The target was the uncharacterized protein MG236 from Mycoplasma genitalium.

Target sequence: MLTSYVKVLEQNNLRLTKPRIALLKCLIEHQDWHNLSQIKTHLDLANQPSTLASIYNNLRILAKLKLINIFVDPERFETYYCLRHAEHNHIYLFDEVKQQFFTLPLTDGQIKTLLETQNHTSKVKLNDFYIVARGEINND

Starting minibinder sequence: NNYTRSIETLERTETVVDGGKTFKADTDIDMIVDREDGTTTYNLDMHLILTNERGEALHLFVDAEVINDLEEFIQSMIQFLIDLFALLS

Backbone model:
């Protein structure tokens, strides 16, 4: 898994710095959604400390390369990040009360079928997508 | 060859009515537009937000290549999110 992300960095002439590799390893180990503070906590606990500025700058680079997903909570202006898997398209529910992400009970195949129904008449190549649904979940 | 490349953005808000339900669609696109011999190719990053009457929203983030009809693509993605709302409800 790390090898494919490192390959993208190399293909874009980006250095494989220690903080950047530590961040990638952190995101691979913790594949759910995190804010910046949570990422810093994970790195500190892994004995790979980085400044918030360094973490943010590397997250911005990874987002530009399409290696992570970003969602900004418009209510609290809090930004969340998670690892992007090129072979999977995901729908997430963001619970605004708990400030937590959940996976919706739809498969990638169901989503792809809906998309293909809408795109049958145009020349479109979808390279990647993800969806964040906002709501409140009352799980039993 | 007559070839041009431009960097373009699109940002708009529209109201969409479907099946008696009203939605707000917010579209934000960054794109590289290549024009060659009457063909226009859009390489785009789109953030589409569809909000229903209850204030619930779907945020779609898309990386795509679209040939010629950008508007048709945008409307198809809006319809996709409308259909997804119906499936999730």

All structures and effects on binding were computed, and none was tested experimentally.

## Candidate 1: A64L+E72L

In the starting design, which served as the initial reference, A64 in the binder's fourth strand rested against target L126, and E72 in its helix formed a hydrogen bond to target T121. In simulations of the complex, the A64L+E72L variant was predicted to bind far less favorably than the reference, and it was discarded.

The variant could not be placed reliably on the target, so its contacts were unknown. Crowding at position 64 and loss of the polar contact at position 72 were both possible causes.

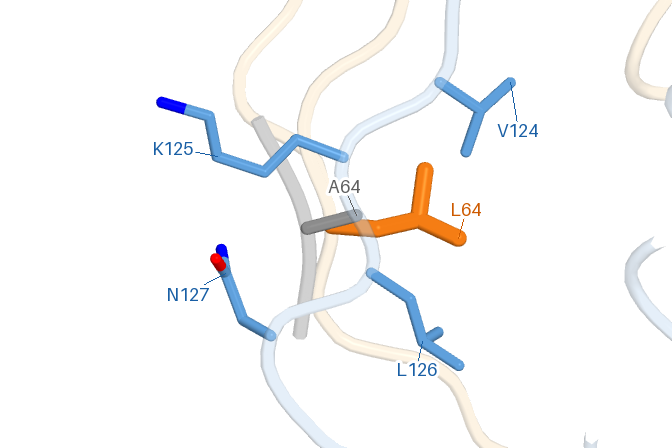
The A64L site beside target V124, K125, L126 and N127, with the old side chain in gray, the new one in orange and target residues in blue. Here and below, any dashes link polar atoms that lie close in one sampled model; only those that persist from model to model count as bonds in the text.

## Candidate 2: V66Q

Binder V66, in the fourth strand, lay against target V124. The binder with V66Q was predicted to be a comparable hit to the reference, which was left unchanged.

The glutamine only grazed target K123, V124 and K125. Binder V62 and E65 gained contacts with target F129 and N127, respectively, which may have offset losses here and elsewhere along the strand.

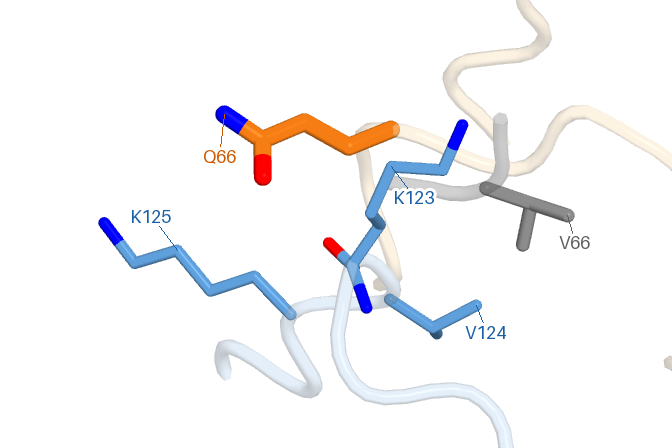
The V66Q site with target K123, V124 and K125.

## Candidate 3: M77Q

M77 in the binder helix made a nonpolar contact with L115 in a target helix. Computational assessment placed M77Q below the reference, and methionine was kept.

The glutamine instead touched and hydrogen-bonded to target Q118, while binder S76 and Q79 lost their contacts with that residue. The new bond probably did not repay the loss of hydrophobic packing on target L115.

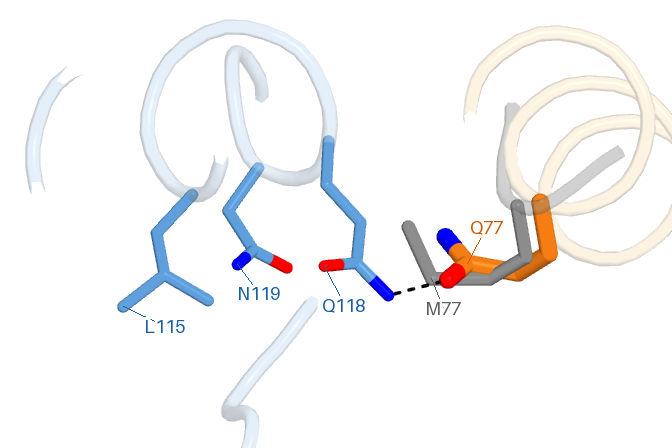
The M77Q site with target L115, Q118 and N119.

## Candidate 4: I67R+Q79R

Binder I67, in the fourth strand, lay against target K123 and shared a backbone hydrogen bond with it, while Q79 in the binder helix touched target Q118. Predicted binding improved with I67R+Q79R, and this variant became the reference.

Both arginines kept the contacts of the residues they replaced, and binder D63 lost its salt bridge to target K66. The contacts thus did not explain the gain, which could not be assigned to either mutation.

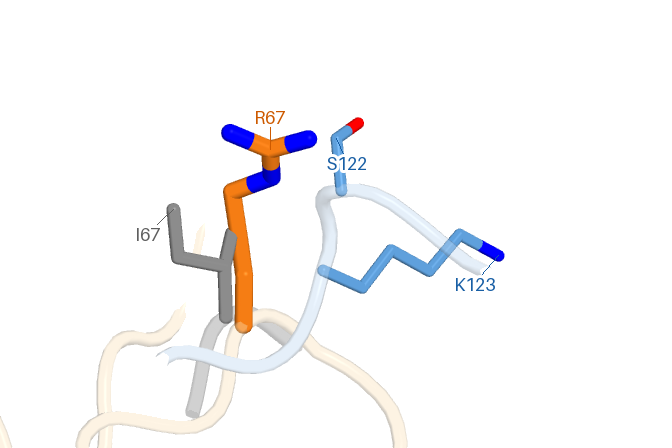
The I67R site with target S122 and K123.

## Candidate 5: V62L+E65K

Within the binder's fourth strand, V62 made only glancing contact with target L126, D128 and F129, and E65 paired through its backbone with target K125. Relative to the reference, V62L+E65K made the modeled interaction neither appreciably stronger nor weaker, and it was not adopted.

The longer leucine reached target L126, but binder F73 lost contact with the same residue, suggesting an even trade. Binder K65 kept the backbone hydrogen bond, which may explain why the charge reversal was tolerated.

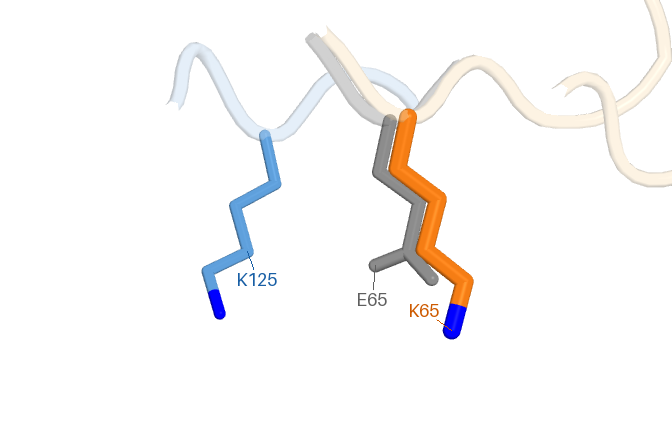
The E65K site with target K125.

## Candidate 6: L60M+L84V

L60 in the binder's fourth strand sat against target F129 and I131, and L84 in its helix against target I91 and I131. In the simulated complex, L60M+L84V was predicted to bind less favorably than the reference, so both leucines were retained.

Methionine kept the same partners, whereas the shorter valine only brushed target L114 and I131. Poorer filling of this hydrophobic patch was a likely cause, although a cost from the more flexible methionine could not be excluded.

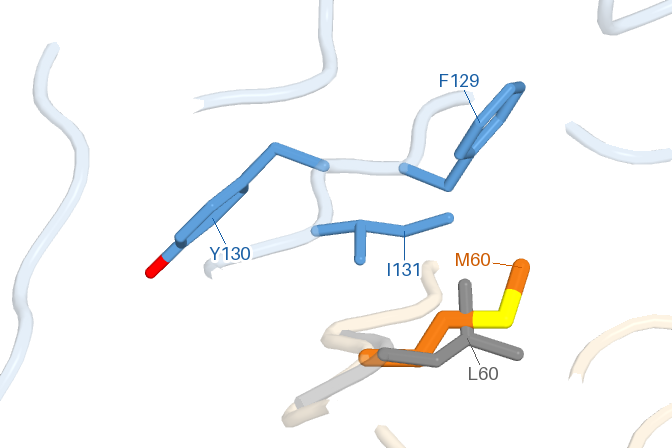
The L60M site with target F129, Y130 and I131.

## Candidate 7: D26H+R79Q

D26 in the binder's second strand had no persistent contact with the target, and R79 in its helix rested on target Q118. The binder with D26H+R79Q was predicted to be a far weaker hit than the reference and was dropped.

The histidine likewise found no lasting partner, and the restored glutamine still touched target Q118. Binder H59 lost contact with target F71, but other contacts formed, and these shifts gave no clear account of so large a decline.

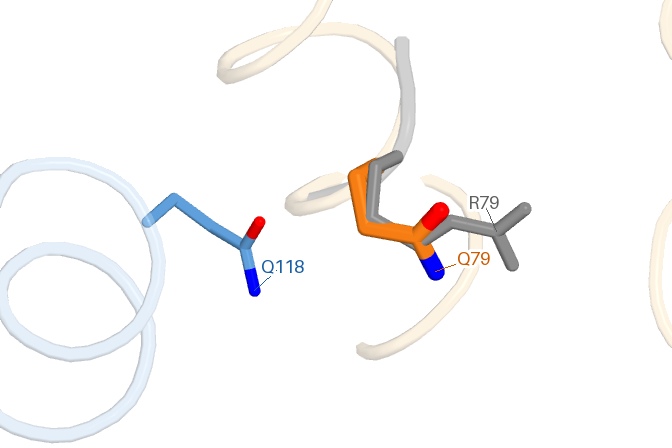
The R79Q site with target Q118.

## Candidate 8: A57Y+R67W

Near opposite ends of the binder's fourth strand, A57 and R67 formed backbone hydrogen bonds with target R134 and K123, respectively, and R67 also leaned on its partner. The calculations placed A57Y+R67W far below the reference, and neither mutation was kept.

Both backbone bonds survived. The tyrosine added packing and a hydrogen bond with target R134, and the tryptophan spread over target K123, V124 and K125. Binder H59, however, no longer packed against target F71 or V132. One or both bulky rings may have disturbed the seating of the strand despite adding local contacts.

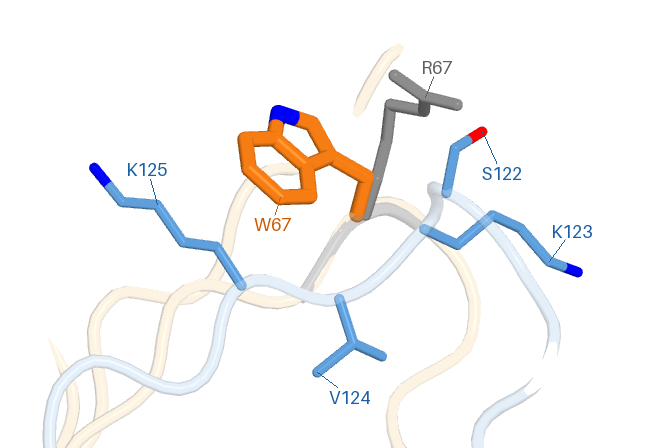
The R67W site with target S122, K123, V124 and K125.

## Candidate 9: D63S+F80V

Binder D63, in the fourth strand, paired with the backbone of target N127 and D128, made a further hydrogen bond to N127, and touched target K66 and N127. F80 in the binder helix nestled among target L114, L115 and I131. Predicted binding worsened with D63S+F80V, and the reference stood.

Serine preserved only the backbone bonds. Valine contacted L114, L115 and Q118 on the target helix but fell short of I131 on the target strand. Either the lost polar contacts or the lost aromatic bulk could have been responsible.

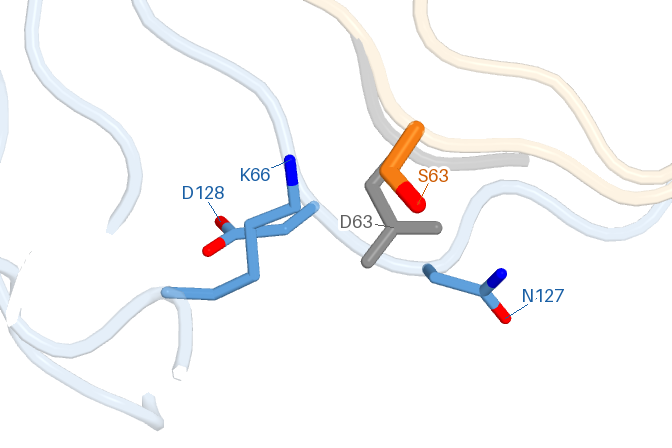
The D63S site with target K66, N127 and D128.

## Candidate 10: E56L+V62A

In the binder's fourth strand, E56 lay against target E136 and I137, while V62 skimmed target L126, D128 and F129. Relative to the reference, E56L+V62A made the computed interaction slightly stronger, and both mutations were carried forward.

The leucine made only light contact with target R134, G135 and E136, and the alanine remained as loosely engaged as the valine had been. Removing a negative charge beside target E136 may have relieved repulsion, although that mutation was not examined alone.

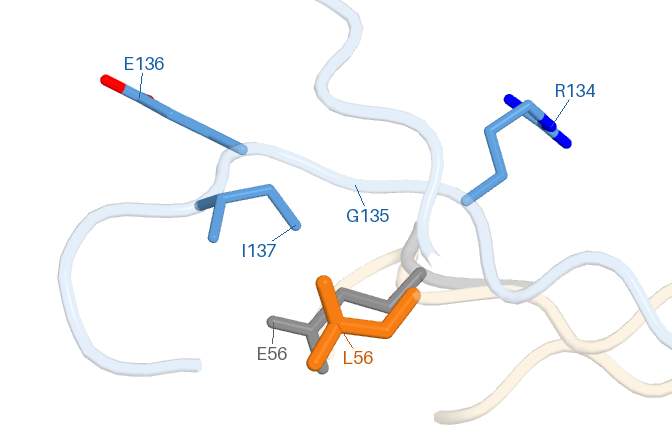
The E56L site with target R134, G135, E136 and I137.

## Candidate 11: T39I+R67V

T39 in the binder's third strand lacked a stable target partner, whereas binder R67 touched target K123 and paired with its backbone. In simulations, T39I+R67V was predicted, with some uncertainty, to bind less favorably than the reference, and it was set aside.

The isoleucine gained no lasting contact, and the valine kept both interactions with target K123. Binder R54 gained a salt bridge to target D140, but binder R79 and D83 disengaged from target Q118, as did binder L87 from target L106. A looser helix may have contributed, though its link to either mutation was unclear.

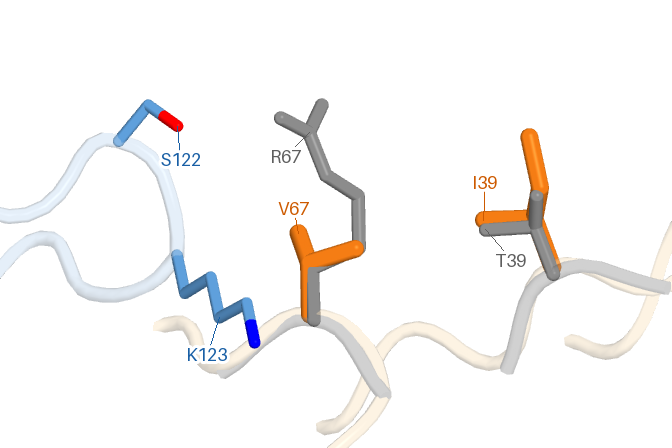
The R67V+T39I mutations, shown with target S122 and K123.

## Candidate 12: E72Y

In the current reference, E72 of the binder helix had no consistent contact with the target. The binder with E72Y was predicted to be a weaker hit, so glutamate remained.

The tyrosine settled against target T121, but binder R67 now lay close to the like charge of target K123, and binder L88 lost contact with target L106. The glutamate may have helped to balance the nearby positive charges even without a fixed partner.

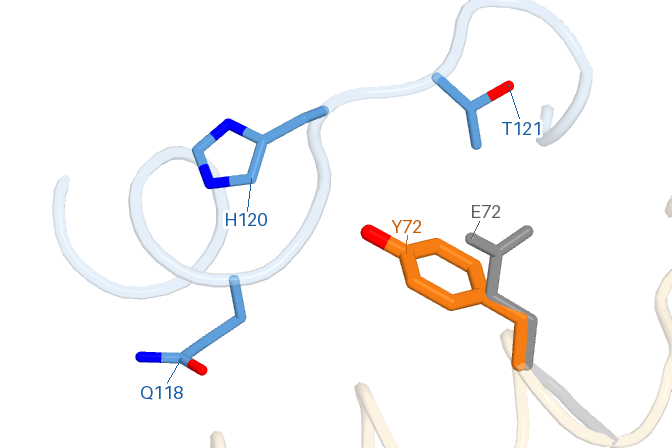
The E72Y site with target Q118, H120 and T121.

## Candidate 13: H59E

Binder H59, in the fourth strand, touched target F71, paired with the backbone of target V132 and hydrogen-bonded to target R134. Modeling placed H59E above the reference, and the variant became the new reference.

Glutamate preserved the contacts with target F71 and V132 and formed a salt bridge with target R134. Because this was the only mutation, the added charge complementarity was the most likely source of the gain.

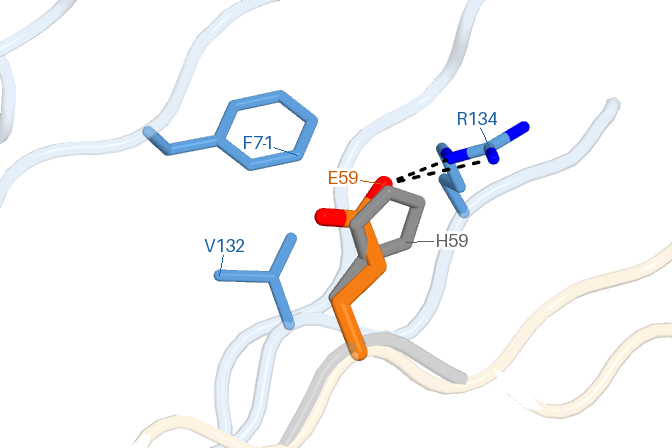
The H59E site with target F71, V132 and R134.

## Candidate 14: R67V+R79Q

R67 in the binder strand lay against target K123 and bonded to its backbone, and R79 in the binder helix contacted target Q118. Predicted binding held with R67V+R79Q, and the reference was retained.

Valine and glutamine maintained those contacts. Elsewhere, new hydrogen bonds from binder E72 to target T121 may have offset those lost at target N127 and N119. The arginines thus appeared dispensable in this background, so the earlier results with D26H+R79Q and T39I+R67V may have depended on the accompanying mutations or on the surrounding sequence.

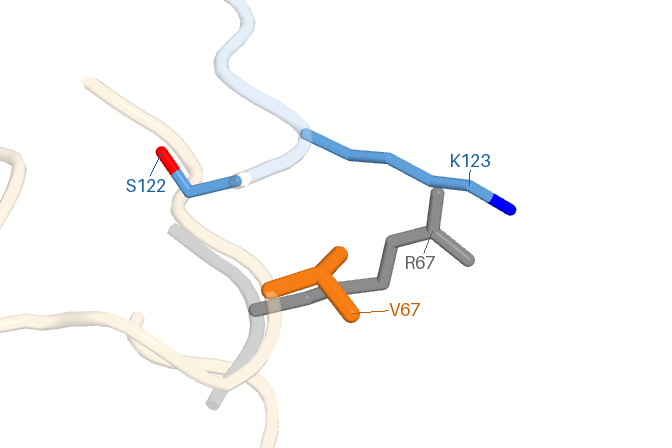
The R67V site with target S122 and K123.

## Final design and target preferences

The best design was candidate 13, which carried E56L+H59E+V62A+I67R+Q79R. It was predicted to bind far more favorably than the starting design, with a confidently modeled interface.

Final sequence: NNYTRSIETLERTETVVDGGKTFKADTDIDMIVDREDGTTTYNLDMHLILTNERGLALELFADAEVRNDLEEFIQSMIRFLIDLFALLS

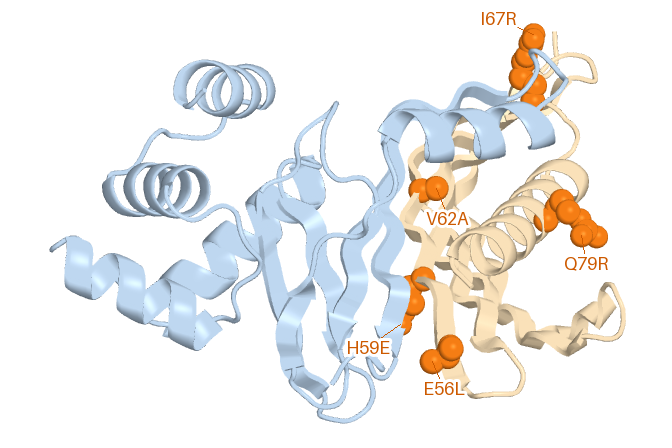
The whole final complex, with the target in pale blue, the binder in pale orange and side chains that differ from the start as orange spheres.

The predictions favored a binder strand paired along target K123 to R134, through the backbone of binder positions 57, 59, 61, 63, 65 and 67. The clearest side-chain gain came from glutamate at binder position 59, opposite target R134. Nonpolar binder residues L58, L60 and F61 covered target A133, F129, I131 and Y130. Binder positions 62, 65 and 66 tolerated substitution, and the support for an uncharged residue at 56 or arginines at 67 and 79 came only from paired mutations.

On the binder helix, the predictions favored sizable hydrophobic side chains. Binder M77, F80 and L84 filled the surface formed by target I91, L114, L115 and I131, and binder L87 and L88 extended this packing to target L104 and L106.

The models argued against glutamine at binder position 77 and tyrosine in place of the acid at 72. With the individual causes unresolved, they also disfavored variants that shortened binder D63, F80 or L84, enlarged A64, introduced D26H, or placed large aromatic residues at both 57 and 67. Overall, they favored preserving the strand pairing and hydrophobic packing, and matching the target's local charges, over adding bulk to gain contacts.